Engineer: A histidine sits on a strand of this target, a MaoC family dehydratase from a Dehalococcoidia bacterium, amid the site that our 63-residue minibinder covers.

The target is: MLPAPGEELNLGRWVVDDEFVQEYLGAVEDSSPIYREVDAVPPLALAARALGALLEELSLPPGAIHGAQELDCRRMVRHGEEVSCIARPSRPMRRGDWQFVTFDFTLYGANDEPVVSGKSTVLIPG

The starting binder is: QHFKLVVEFLIPLNITKEMSEEERREAFLEHTKQLAEVVREAVKKDPSLASILLSGGSVRRNQ

Modelled complex:
Amino acid sequence: MLPAPGEELNLGRWVVDDEFVQEYLGAVEDSSPIYREVDAVPPLALAARALGALLEELSLPPGAIHGAQELDCRRMVRHGEEVSCIARPSRPMRRGDWQFVTFDFTLYGANDEPVVSGKSTVLIPG
Amino acid sequence: QHFKLVVEFLIPLNITKEMSEEERREAFLEHTKQLAEVVREAVKKDPSLASILLSGGSVRRNQ
């Protein structure tokens, strides 16, 4: 169900183009024109894509809660770049009736350059 | 330009294997919308985050 702590998960390779960005902006109902003026992919769009890919790889039990999101952007990703995403789960930490698991992900650009990293904290009942 | 964000919240993940692909996609898009709303609120409360295009939301630059 959950991968072993520290196990690398290959979440895919994505070309982050206009369609990628517009799908995100539509989903969050953001019509601001600023994103057409800046040749940059919203960092939260990248985090959302990583989380979505992670959830397709995992079988979370009912009642799970997304409790925190961290994002560390070394640089802005531009439209048309191709990135690859690797994630690693932490060892679960029990607190009361919940287990806390983090999923650390990193997006790599050309030449395996890390460009964005993040951490999704998930609370699992039991 | 190097920047960091840390946001804490409680957003249920109502996405299970028993759901169809369409149901999972719809639930995930709704989750993404809630996450974006939470991030926008956090940026409003912490001006040091205002210069970051993190949420994709309506946050305006101060410059």
């Amino acid at each position: 169900m959950l991968p072993a702590p520290g196990e690398e998960l290959n979440l895919g390779r994505w070309v982050v183009d206009d369609e990628f960005v517009q799908e995100y902006l539509g989903a969050v109902e953001d019509s601001s024109p600023i994103y057409r003026e800046v040749d940059a992919v919203p960092p939260l769009a990248l985090a959302a894509r990583a989380l979505g890919a992670l959830l397709e790889e995992l079988s979370l039990p009912p009642g799970a809660i997304h409790g925190a999101q961290e994002l560390d952007c070394r640089r802005m990703v531009r439209h048309g770049e191709e990135v690859s995403c690797i994630a690693r789960p932490s060892r679960p930490m029990r607190r009361g009736d919940w287990q806390f698991v983090t999923f650390d992900f990193t997006l790599y650009g050309a030449n395996d350059e890390p460009v964005v990293s993040g951490k999704s904290t998930v609370l699992i009942p039991g | 330009q190097h920047f960091k964000l840390v946001v804490e919240f409680l957003i249920p993940l109502n996405i299970t294997k028993e759901m169809s692909e369409e149901e999972r996609r719809e639930a995930f898009l709704e989750h993404t919308k809630q996450l974006a709303e939470v991030v926008r609120e956090a940026v409003k409360k912490d001006p040091s985050l205002a210069s970051i295009l993190l949420s994709g939301g309506s946050v305006r630059r101060n410059q």

Analyst: That is target His66. The binder's first strand pairs with the target strand running from there to Cys73, and its first helix rests on neighboring target helices. Every structure here is computed, and each effect comes from a model's assessment of the interface, not a measurement.

Engineer: What does L13I/L53E do in the first round?

Analyst: Predicted binding is essentially unchanged, so neither mutation is kept. In the binder's loop, Ile13 retains leucine's contacts with target Ala64, Ile65, His66 and Val122 and adds Leu55, as suits a similar hydrophobic side chain. Binder position 53 makes no lasting contact either way.

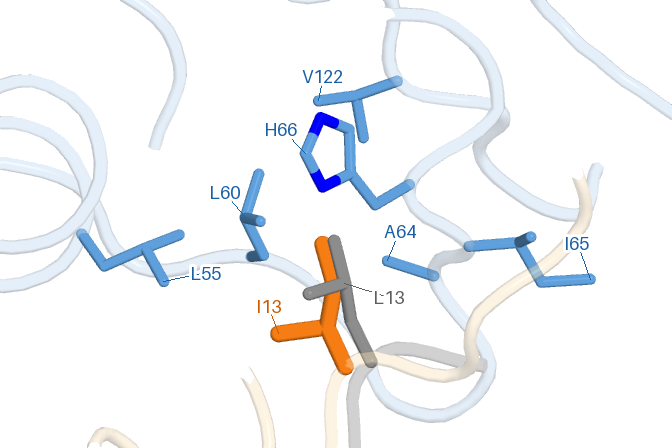
L13I near target Leu55, His66 and Val122, with the old side chain gray, the new one orange and target residues blue. Dashes in these pictures mark polar contacts in a single prediction; the text counts only contacts that most of the models share.

Engineer: And L10G/E26K?

Analyst: The prediction stays level, and we keep the starting design. Binder Leu10 lies against target Ile65, which glycine only grazes, so that packing seems dispensable. Binder position 26 stays off the interface with either charge.

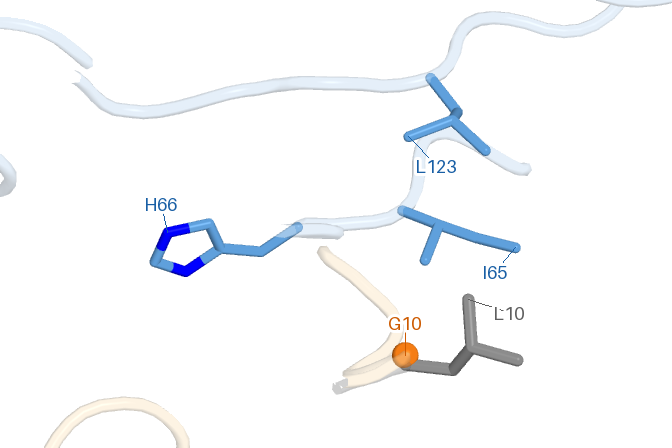
L10G beside target Ile65 and His66.

Engineer: What about L10Y/L13V?

Analyst: It is neither a better nor a poorer predicted binder, and is set aside. Binder Tyr10 covers target Ile65 as leucine does. The shorter Val13 loses target Val122 but touches Leu55 and keeps its backbone hydrogen bond to Ala64.

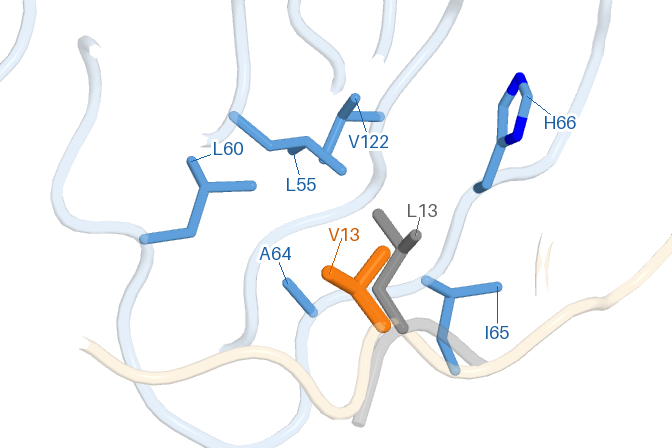
L13V among target Leu55, Ala64, His66 and Val122.

Engineer: How does F9W/S55M fare?

Analyst: It is predicted to diminish binding sharply. Binder Phe9 lies along the target strand from His66 to Gln69. Tryptophan adds a hydrogen bond to the His66 backbone but stops packing against Gly67 and Ala68, perhaps because it is too bulky. Binder Met55 finds no steady partner, though it may share the blame.

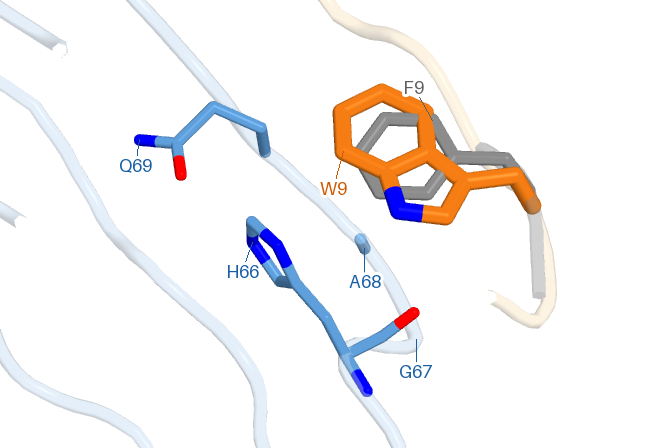
F9W along target His66 to Gln69.

Engineer: And F9L/S58A?

Analyst: Predicted binding holds steady, so the starting design stays. Binder Leu9 gives up target Gln69 but still covers His66, Gly67 and Ala68, suggesting that an aromatic ring is unnecessary. Binder Ala58, like the serine it replaces, has no regular target contact.

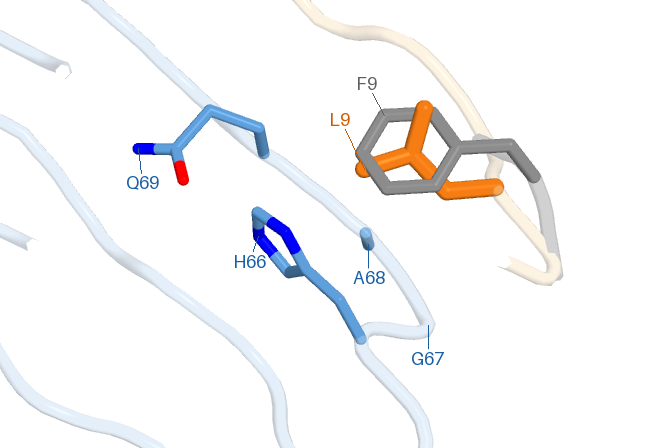
L9 from the F9L mutation beside target His66, Gly67 and Ala68.

Engineer: What comes of H2M/N14D?

Analyst: This is a better predicted binder and becomes the best design so far. On the binder's first strand, His2 hydrogen-bonds to target Asp72 and touches Arg74. Met2 instead pairs its backbone with Cys73 and lies against Arg75 and Met76, while binder Gln1 takes over Asp72. In the binder's loop, Asp14 touches target Pro62 and hydrogen-bonds to the Gly63 backbone, where asparagine makes no steady contact. Either mutation could be responsible.

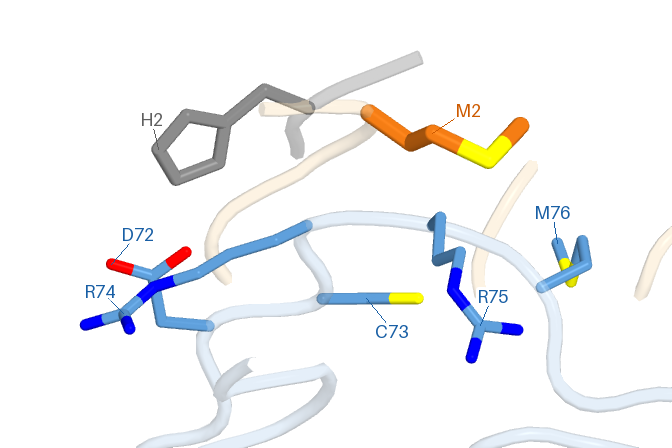
H2M near target Asp72 to Met76.

Engineer: Then L5H/S58A?

Analyst: The pair is predicted to boost binding, and both are carried forward. Binder His5 keeps the backbone bond to target Leu71 but loses leucine's packing there, and Ala58 loses a faint touch on target Ile34. Those losses don't explain a gain. The benefit may be indirect, since binder Lys4 now forms a salt bridge with target Glu70, and binder Ile52 a backbone bond with target Leu44.

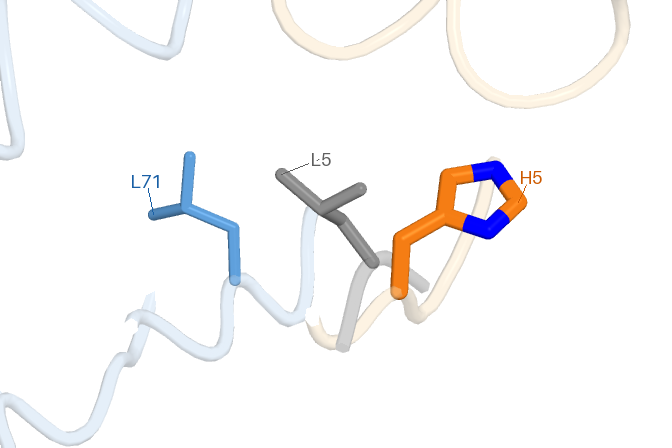
L5H opposite target Leu71.

Engineer: What does L35F/R60Y change?

Analyst: Little in predicted binding, so it is not adopted. On the binder's first helix, Phe35 keeps leucine's contacts with target Leu44 and His66 and reaches Ala47 and Gln69. However, binder Tyr60 loses arginine's contact with target Ile34, and binder Phe28 leaves target Ala48. Gains and losses may cancel.

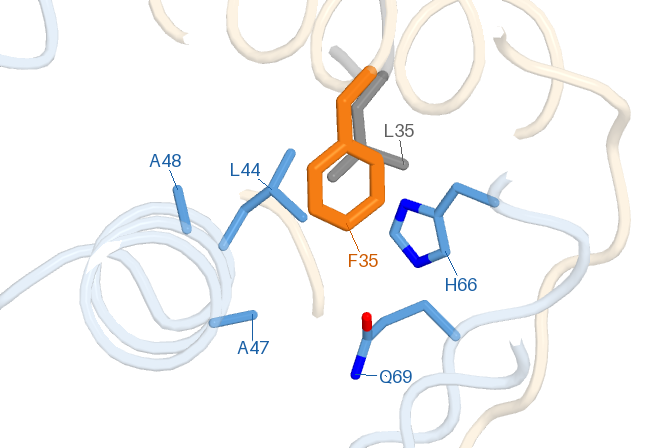
L35F among target Leu44, Ala47, His66 and Gln69.

Engineer: And Q1L/A36D?

Analyst: That makes a poorer predicted binder. Leucine at the binder's tip touches target Arg74 but cannot make glutamine's hydrogen bond to Asp72. Binder Asp36 puts a charge against hydrophobic target Val28, where alanine sits in the best design so far. Both are plausible costs.

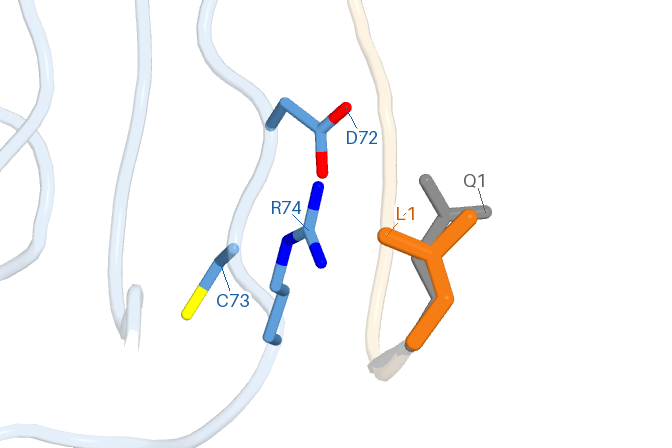
Q1L near target Asp72 and Arg74.

Engineer: How about V6W/K33E?

Analyst: These mutations are predicted to diminish binding. Binder Trp6 keeps valine's contact with target Glu70 and extends to Ala68 and Lys119. But binder Lys33 forms a salt bridge with target Glu29, and glutamate there sets like charges side by side. Repulsion is the likelier cause, although the tryptophan isn't tested alone.

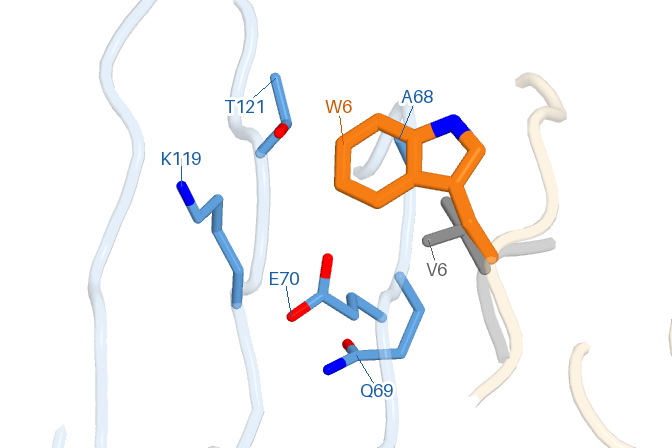
V6W near target Ala68, Glu70 and Lys119.

Engineer: What happens with F9P/K33R?

Analyst: Predicted binding is about the same, and the pair is dropped. Binder Pro9 touches target His66 and Ala68 but, having no amide hydrogen, loses the backbone bond to Gly67. Binder Leu10 gains one to His66, possibly compensating. Binder Arg33 rests against target Val28 and Glu29 without lysine's salt bridge.

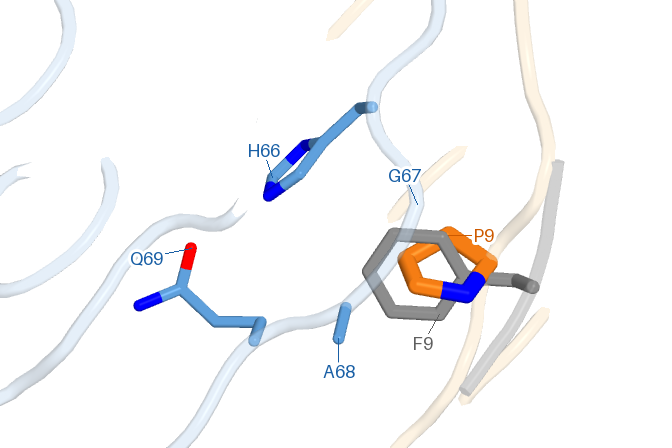
F9P beside target His66 and Ala68.

Engineer: And F9P/S55G?

Analyst: This combination is a better predicted binder and is the new best design so far. Pro9 makes the same trade, with binder Leu10 again bonding to target His66. Binder Gly55 brushes target Ala40 and Pro43, whereas serine brushes Met76. The difference from the previous round could reflect glycine's flexibility or the retained Lys33, so proline alone cannot take the credit.

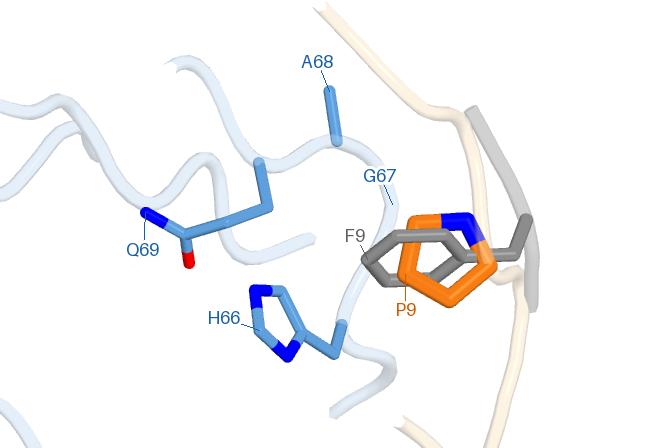
F9P along target His66 to Gln69.

Engineer: What does K33D/L35Y do?

Analyst: It is a far poorer predicted binder, with no reliable placement on the target, so its contacts are unknown. Aspartate removes the binder lysine that pairs with target Glu29 and could repel it. Tyrosine brings a hydroxyl to where binder Leu35 meets target Leu44 and His66. As phenylalanine is tolerated there, ring size alone seems an unlikely cause.

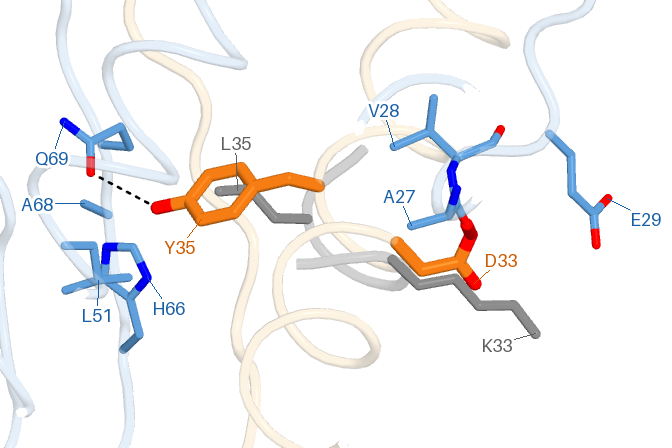
K33D/L35Y with target Val28, Glu29, Leu51 and His66.

Engineer: And F3L/V7Q?

Analyst: Predicted binding diminishes greatly. Binder Phe3 packs against target Pro43 and Cys73 and pairs with the Cys73 backbone, whereas Leu3 only skims Glu70 to Asp72. Binder Gln7 loses valine's backbone bond to target Gln69, which passes to binder Val6. The strand appears to slip out of register, and either mutation might trigger that.

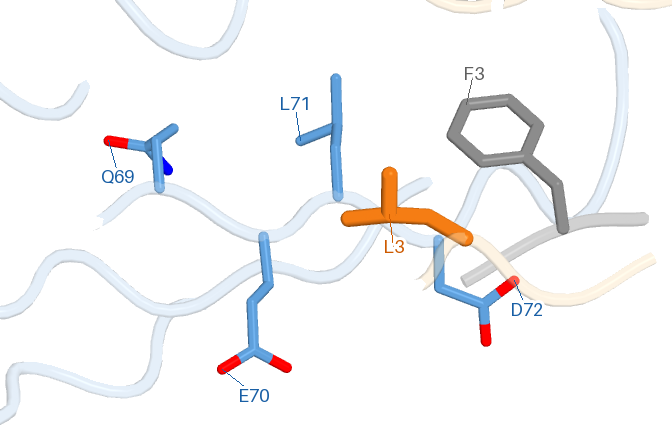
F3L near target Gln69 to Asp72, with the old binder laid onto the new pose.

Engineer: What about V6S/T16V?

Analyst: A much poorer predicted binder results, and its position on the target is too uncertain to read contacts. Binder Val6 normally lies against target Glu70, and binder Thr16 against target Pro62. Serine favors strands less than valine, and Val16 lacks threonine's hydroxyl, but these are only possible reasons.

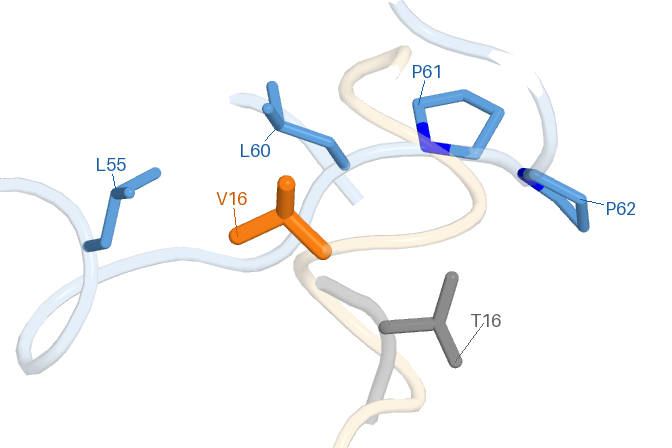
T16V near target Leu60 to Pro62, with the variant laid onto the earlier design's pose.

Engineer: How does L13V/D14T turn out?

Analyst: It is predicted to diminish binding substantially. Binder Leu13 by now reaches target Leu51, Leu60 and Val122, all of which valine misses. Binder Thr14 loses aspartate's hydrogen bond to target Gly63, and binder Thr16 leaves Pro62. Since Val13 is tolerated in the third round, the cause may be Thr14, or a loop that now depends more on leucine's reach.

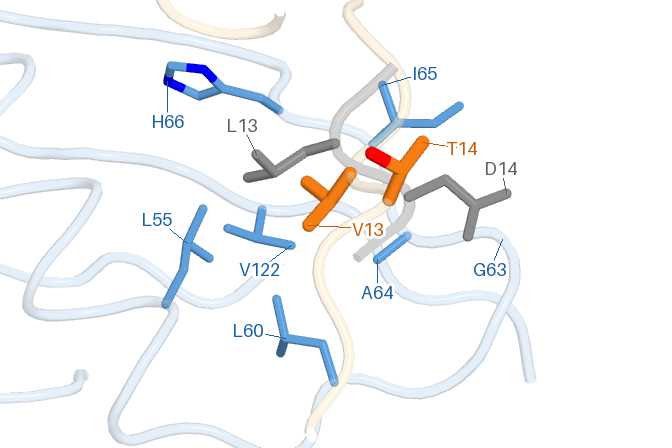
L13V/D14T near target Leu60, Gly63, Ala64 and Val122.

Engineer: And V7F/P9G?

Analyst: This is a markedly poorer predicted binder. Binder Phe7 keeps the backbone bond to target Gln69. Binder Gly9 restores the bond to target Gly67 but loses proline's packing on His66 and Ala68, and binder Leu10 and Ile52 lose their backbone bonds to the target. Glycine may loosen the loop, or the larger Phe7 may disturb the fit.

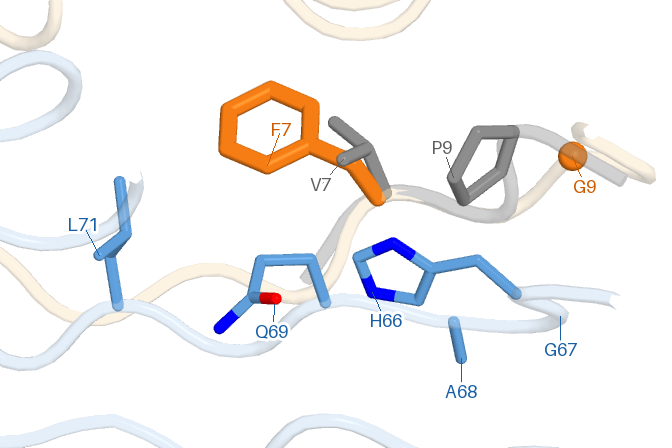
V7F/P9G along target His66 to Leu71.

Engineer: Which design comes out best overall?

Analyst: The one from round twelve, carrying H2M/L5H/F9P/N14D/S55G/S58A. It is a far better predicted binder than the start, with a confidently modelled interface.

Its sequence is: QMFKHVVEPLIPLDITKEMSEEERREAFLEHTKQLAEVVREAVKKDPSLASILLGGGAVRRNQ

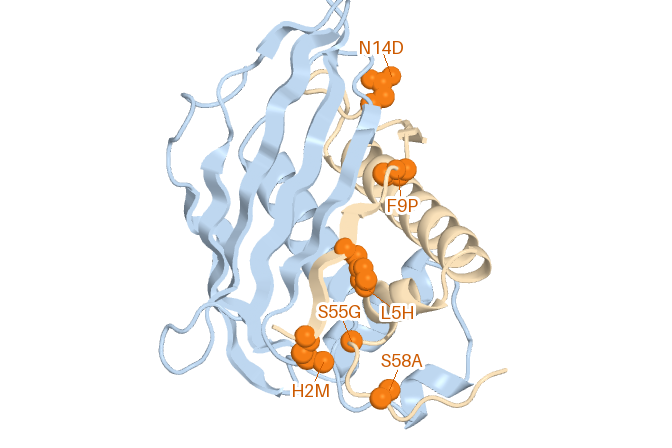
The final complex, with the target pale blue, the binder pale orange and side chains that differ from the start as orange spheres.

Engineer: So what does this target want from a binder?

Analyst: The predictions favor a strand held in register, with binder positions 2, 3, 5, 7, 10 and 11 pairing with the target backbone between Cys73 and His66. The best design has methionine and phenylalanine at 2 and 3, valines at 6 and 7, and polar Gln1 and Lys4 facing target Asp72 and Glu70. Binder position 9 seems to want a side chain that covers target His66 and Ala68, as proline, leucine and phenylalanine do. Beyond it, the predictions favor binder Leu13 in the hydrophobic patch around target Leu60 and Val122, with Asp14 bonding to target Gly63.

On the binder's first helix, they favor hydrophobic Phe28 against target Leu51 and Leu55, a nonpolar residue at 35 against Leu44, small Ala36 against Val28, and a positive charge at 33 facing Glu29. With the caution that every mutation comes paired, they argue against acids at binder positions 33 and 36, tryptophan or glycine at 9, tyrosine at 35, and changes that unsettle the strand or the loop from 13 to 16.